User: The target is the flagellar protein FliS from a Vulcanimicrobiota bacterium: MTRSANDKYVETAILTASKEDLIVRVFDILVVAAQQAIEKMHADIGDIEGIHRALLRAQRALAVLMGALDMEIGGELSVNLFRVYEFWHHELVMANMQKDVSRVERLLPDFIDYRKTWAEAVSQWKALQRTENDDSEPSASSGFAAVG

The starting minibinder is: SDLTEEEREEILTNPAVLAPWIPALIGLSDSEIADALAILDEASEDGDRAAADHEYARILRKRLAQ

Computed backbone of the complex, before any changes:
């Protein structure tokens, strides 16, 4: 059978996405996984395996964010981010081990705020790229060919 | 070391201030991050996960081959 509409959407997004967009996607995964974990922890069903998987997915999303940092070029800014992500990762590990929903609930607002900040920053960075490209219309670049 | 702690916090919490730093903060390529996303998806679900994982992995392998 051919791929579903969801599969086609995912393929298109990946093929056109920049690394900056993909980082925001990782933040989306972090937020959704944390929300799912909280929902499952409050549910009467007691889906222990589902809770474990949701929290593990959130932990792994954080590991991706930590691993994606440029510690050399980003310098102390990257170190600050790494420390924040490391703290969150630790809290999710503890929440998963102890099935402690309050740890996840305390983190979720920060996850949402950081996702929003990164998504908006990426959008603004792309707008800066377009403005700089427009202002630097390549008159000078066109000049390279004139010297032959 | 060029930035104070307060300046770093301002950058990391204000989108307008963070925006010009975005390229400096990301040290992985498009394909490396896409590969990491595939790993996240492989660990995420029971149920119909196998079919979705195979298709998602196929898409990512095509992107990595570029």
């Amino acid at each position: 059978m051919t791929r579903s509409a969801n599969d086609k959407y995912v393929e298109t997004a990946i093929l056109t996405a920049s690394k900056e967009d993909l980082i925001v996607r990782v933040f989306d995964i972090l937020v959704v996984a944390a929300q799912q974990a909280i929902e499952k922890m409050h549910a009467d069903i007691g889906d222990i395996e589902g809770i474990h998987r949701a929290l593990l997915r959130a932990q792994r999303a954080l590991a991706v964010l930590m691993g994606a940092l440029d510690m050399e070029i980003g310098g102390e800014l990257s170190v600050n981010l790494f420390r924040v992500y490391e703290f969150w990762h630790h809290e999710l590990v503890m929440a998963n081990m102890q099935k402690d929903v309050s740890r996840v609930e305390r983190l979720l607002p920060d996850f949402i705020d950081y996702r929003k900040t990164w998504a908006e920053a990426v959008s603004q960075w792309k707008a800066l790229q377009r403005t700089e490209n427009d202002d630097s219309e390549p008159s000078a670049s066109s000049g390279f060919a004139a010297v032959g | 070391s060029d930035l104070t702690e307060e300046e770093r916090e301002e950058i990391l919490t204000n989108p307008a201030v963070l925006a010009p730093w975005i390229p400096a903060l990301i040290g992985l390529s498009d394909s490396e991050i896409a590969d990491a996303l595939a790993i996240l998806d492989e660990a995420s679900e029971d149920g119909d996960r196998a079919a979705a994982d195979h298709e998602y992995a196929r898409i990512l392998r095509k992107r990595l081959a570029q």

Reply: All structures and binding outcomes here are computer predictions, not measurements.

User: I need a binder at least as good as the start. Does A34→F clear that bar?

Reply: Yes, it is predicted to match it. In the binder's third helix, alanine only grazes target L22, while phenylalanine rests against it. The added hydrophobic contact brings no clear gain, so the starting design stays.

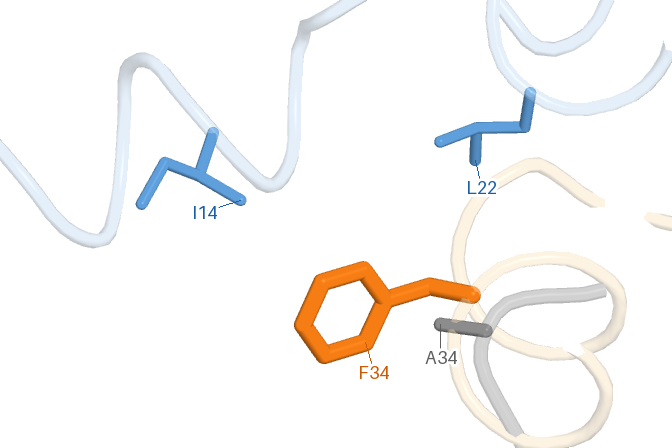
A34→F is shown near target I14 and L22, with the old side chain gray, the new one orange and target residues blue. Each close-up shows one of several predicted models, with close polar atoms joined by dashes; the text counts only contacts that most of the models share.

User: Is A19→E bad news for binding?

Reply: No, predicted binding rises. Like alanine, this second-helix glutamate lies against target A121, Q124 and W125. The pose shifts, bringing binder I11 onto target L81 and binder L12 onto target W88, so the benefit may be indirect. The swap is kept.

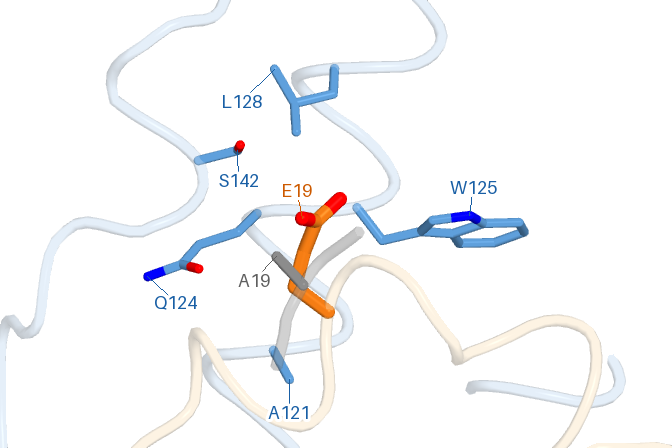
A19→E is shown with target A121, Q124, W125 and L128.

User: Does I11→V + L12→D + E42→W improve affinity?

Reply: No, predicted affinity drops sharply, and no reliable pose emerges. Previously, first-helix I11 touches target L77 and L81, binder L12 meets target W88, D110 and Y114, and third-helix E42 pairs with target R60. Aspartate plausibly suits that aromatic, acidic patch poorly, but no swap is isolated. All are dropped.

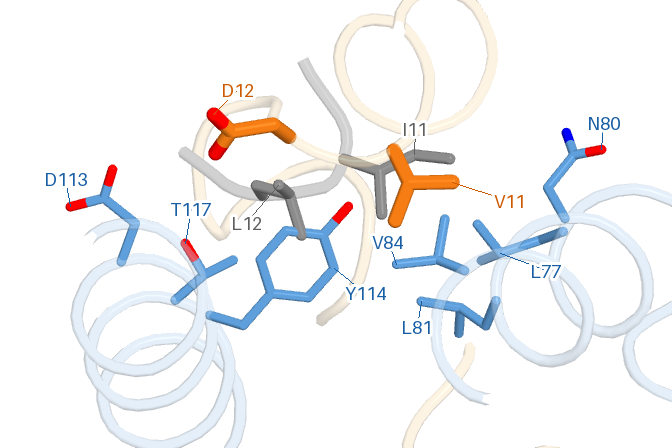
L12→D and I11→V are shown with target L77, L81, V84 and Y114.

User: With Y56→F, should we expect improvement?

Reply: Yes, improvement is expected. This fourth-helix ring loses its hydrogen bond to the backbone of target L22 but stays against D21, L22 and R25, trading A17 for S18. The site may prefer a ring without a polar hydroxyl, though contacts also change elsewhere. This becomes the best design so far.

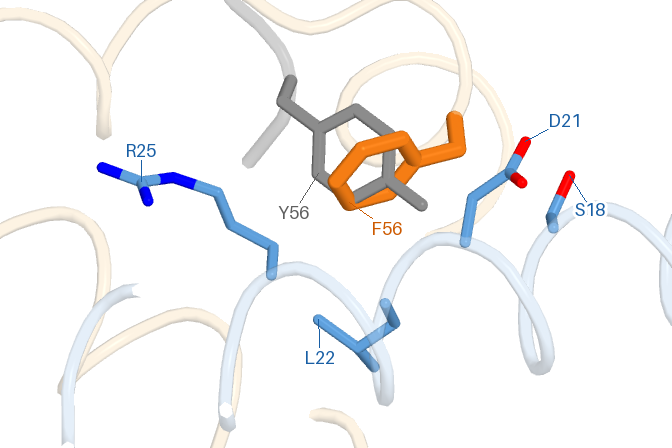
Y56→F is shown with target S18, D21, L22 and R25, the old binder laid onto the new pose.

User: Is I22→V + E32→Q + A43→L at least as good as that?

Reply: No, it is predicted to fall far short. Second-helix V22 keeps isoleucine's partners around target W118 and adds E20. In the third helix, Q32 hydrogen-bonds to the backbone of target G67, and position 43 leaves target I29 for V32, A33, Q36 and R57. The pose shifts, but the contacts single out no culprit. None is kept.

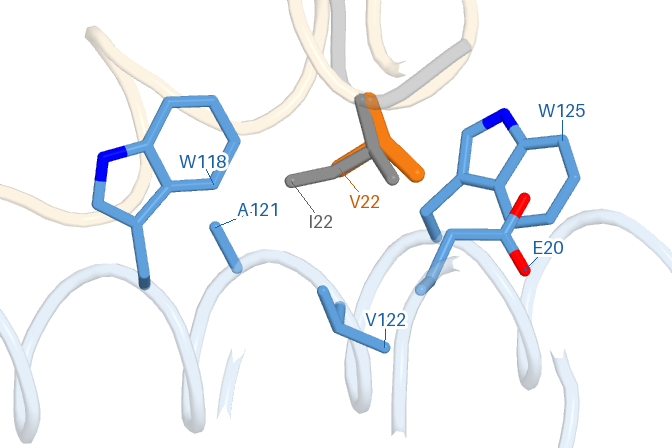
I22→V is shown with target E20, W118, A121, V122 and W125.

User: Does L3→F hurt binding?

Reply: Yes, predicted binding suffers. Either side chain in the binder's opening loop touches target N80. Elsewhere, binder R8 loses its salt bridge to target D110, and binder L18 leaves target L77, suggesting an indirect cost despite some new contacts. Leucine stays.

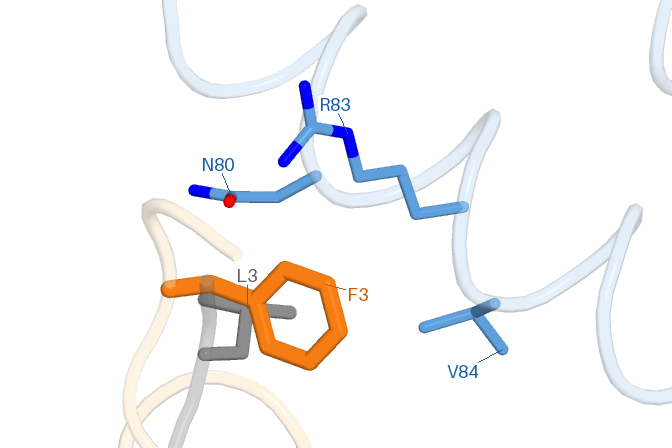
L3→F is shown with target N80, R83 and V84.

User: Does G27→A + D41→L + H54→V raise affinity?

Reply: Yes, modelled affinity improves. Binder loop residue 27 keeps its backbone hydrogen bond to target A68 and now touches D70. Third-helix L41 reaches target I29, where aspartate has no steady partner, while fourth-helix position 54 lets go of target R25. The added nonpolar packing may help, though credit belongs to the set. All three carry forward.

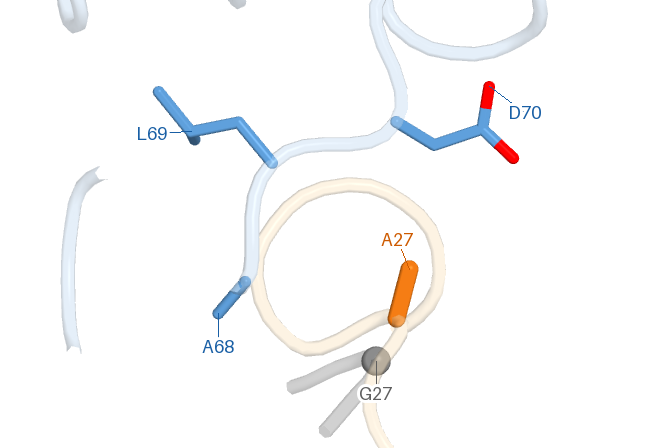
G27→A is shown with target A68, L69 and D70.

User: Should we expect a gain from P23→M + S44→Y + R63→M?

Reply: No, expect a steep decline, with no dependable pose. Beforehand, second-helix P23 rests on target W125, loop S44 grazes target R57, and fourth-helix R63 hydrogen-bonds to the backbone of target I14 and A17. Methionine's side chain cannot donate those bonds, which is one possible cause. The set is discarded.

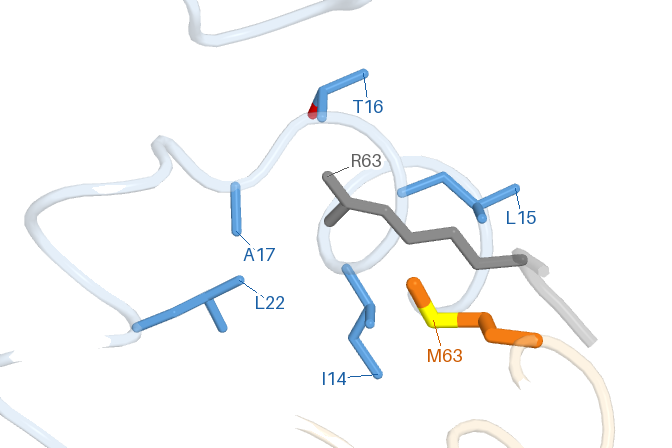
R63→M is shown with target I14, L15, T16 and A17.

User: Does D2→I + L25→Q + I33→L hold up against the best design so far?

Reply: No, it falls short in the prediction. Binder loop position 2 loses its salt bridge to target R83, and third-helix L33 adds target I23 to its contacts. Second-helix L25 sits among target L69, L77, L81 and W118; glutamine loses L77 and L81 while hydrogen-bonding to Y85 and the L65 backbone. Those bonds may not repay burying a polar group. None is kept.

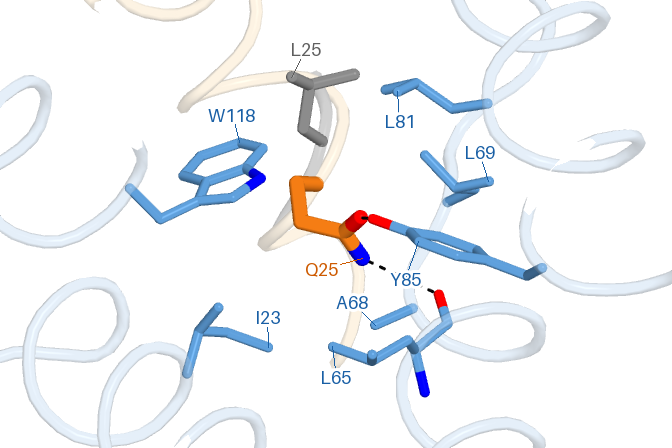
L25→Q is shown with target L65, L69, L81, Y85 and W118.

User: Is E45→D bad news?

Reply: No, the prediction is neutral. The shorter acid in this binder loop still forms a salt bridge with target R53, so either length appears to serve. E45 stays.

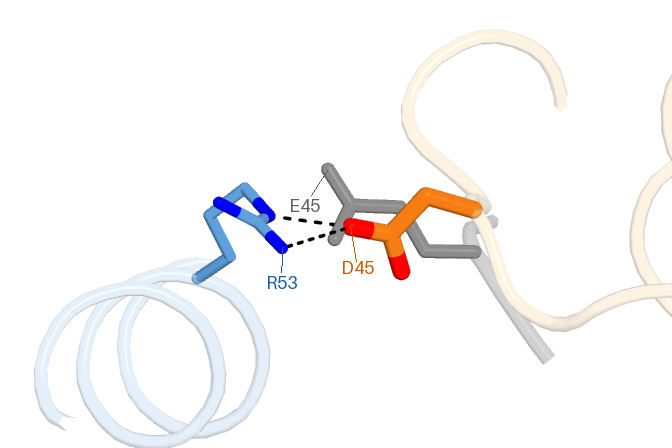
E45→D is shown with target R53.

User: Does L3→F improve affinity in the current design?

Reply: No, computed affinity is steady. The ring keeps target N80 and adds V84, without clear benefit, so it is not adopted. Its earlier cost apparently depends on the rest of the binder.

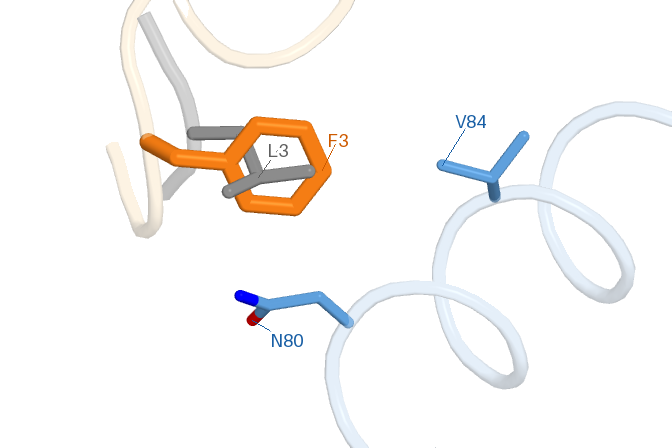
L3→F is shown with target N80 and V84.

User: If we introduce L37→K, should the binder improve?

Reply: No, expect a decline. Third-helix leucine nestles against target L22, R25 and V26. Lysine keeps L22 but turns toward target I14 and L15 as the pose shifts. A positive charge probably fits poorly on a hydrophobic patch beside an arginine. L37 stays.

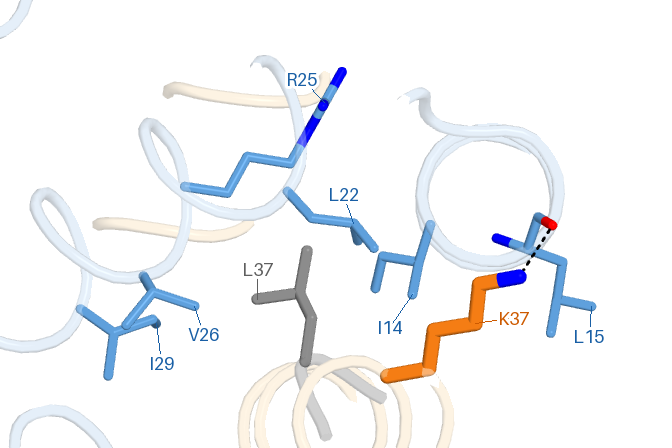
L37→K is shown with target I14, L15, L22, R25 and V26.

User: Does D2→I alone match the best design so far?

Reply: Yes, it is predicted to match it. Isoleucine merely brushes target R83, so the lost salt bridge seems dispensable. That points toward L25→Q or I33→L in the earlier decline. With no gain, D2 remains.

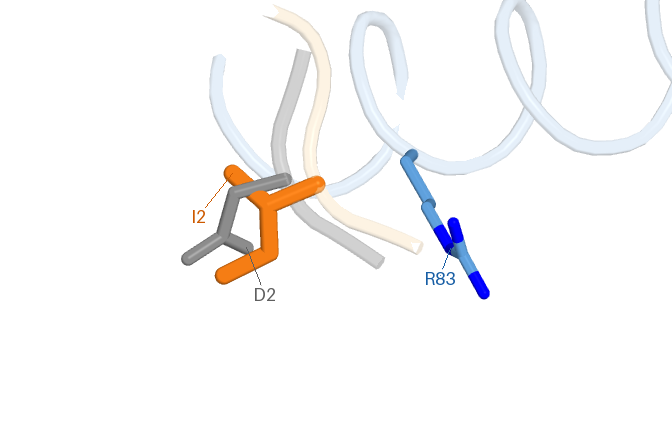
D2→I is shown with target R83.

User: Is S44→G harmful to binding?

Reply: No, it is computed to be neutral. Serine and glycine in this binder loop both only skim target R57, so there seems little to lose. S44 is retained.

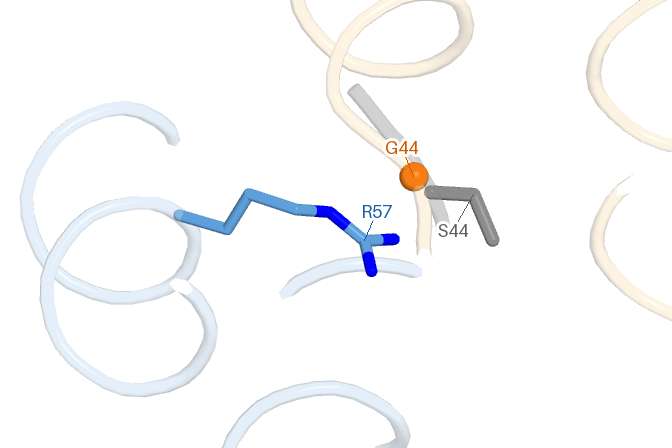
S44→G is shown with target R57.

User: Does A43→Q strengthen affinity?

Reply: No, predicted affinity holds level. This third-helix glutamine keeps alanine's contact with target R57 and adds a hydrogen bond to R60, which may merely replace bonds to water. A43 stays.

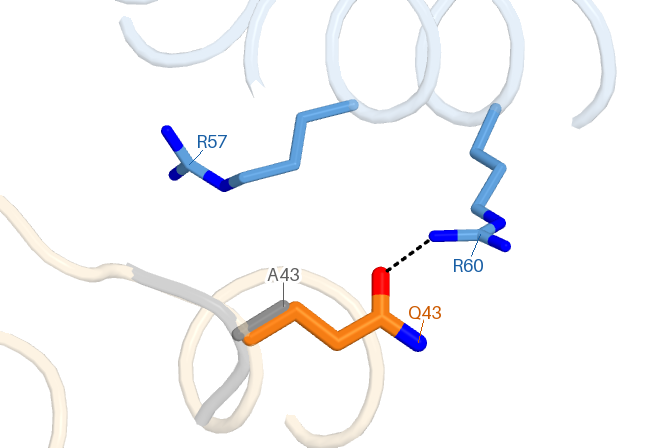
A43→Q is shown with target R57 and R60.

User: Should D2→I + L25→Q + F56→Y bring improvement?

Reply: No, expect a large decline. The pose shifts, and binder position 2 leaves target R83 for V84, W88 and Y114. Binder Q25 again trades target L77 and L81 for hydrogen bonds, while binder Y56 keeps target R25 but exchanges I14 and L22 for A17. Given the earlier designs, added polarity at 25 and 56 is the likelier cause. The set is dropped.

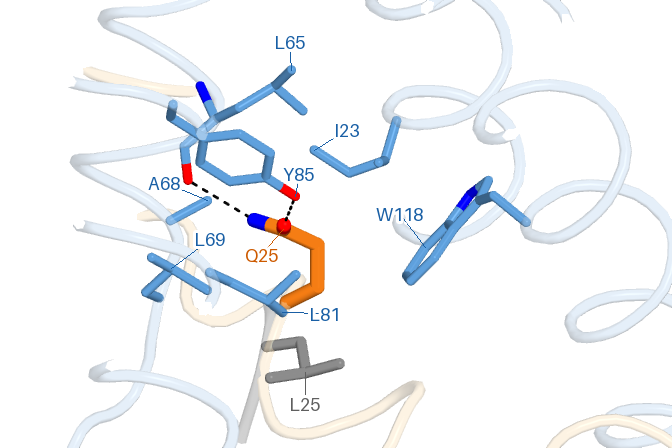
L25→Q is shown with target L65, L69, L81, Y85 and W118.

User: Is I22→L at least as good as the best design so far?

Reply: Yes, the two are predicted to be about equal. This second-helix leucine still lies against target W118 and W125, exchanging A121 for V122. Either hydrophobic shape seems acceptable, and I22 stays.

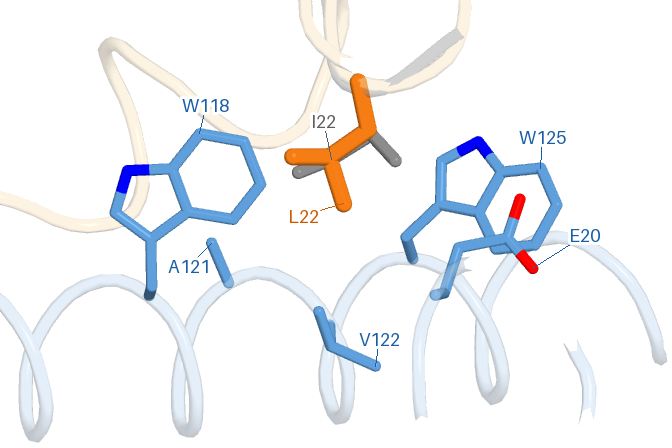
I22→L is shown with target W118, A121, V122 and W125.

User: Which design is best overall?

Reply: The one carrying A19→E + G27→A + D41→L + H54→V + Y56→F, predicted to bind far better than the start: SDLTEEEREEILTNPAVLEPWIPALIALSDSEIADALAILLEASEDGDRAAADVEFARILRKRLAQ

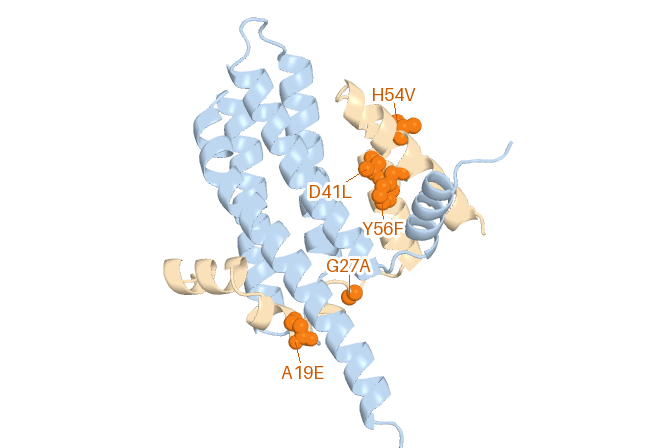
The final complex is shown with the target pale blue, the binder pale orange and side chains that differ from the start as orange spheres.

User: What does this target want from a binder?

Reply: The predictions favor hydrophobic coverage of two regions. In one, binder I11 and L25 meet target L77 and L81, while binder L12, L18, I22 and P23 cover the target's aromatic W88, Y114, W118 and W125. In the other, binder L37, L40, L41 and F56 cover target I14, L22, V26 and I29. Between them, binder A24 and A27 make backbone hydrogen bonds to target D70 and A68.

On the binder, they prefer glutamate to alanine at 19 and phenylalanine to tyrosine at 56, and accept isoleucine or leucine at 22 and either acid at 45. Extra contacts at 34 or 43 bring no predicted gain. They disfavor lysine at 37 and, less certainly because those swaps come in groups, aspartate at 12, glutamine at 25 and the loss of R63's hydrogen bonds.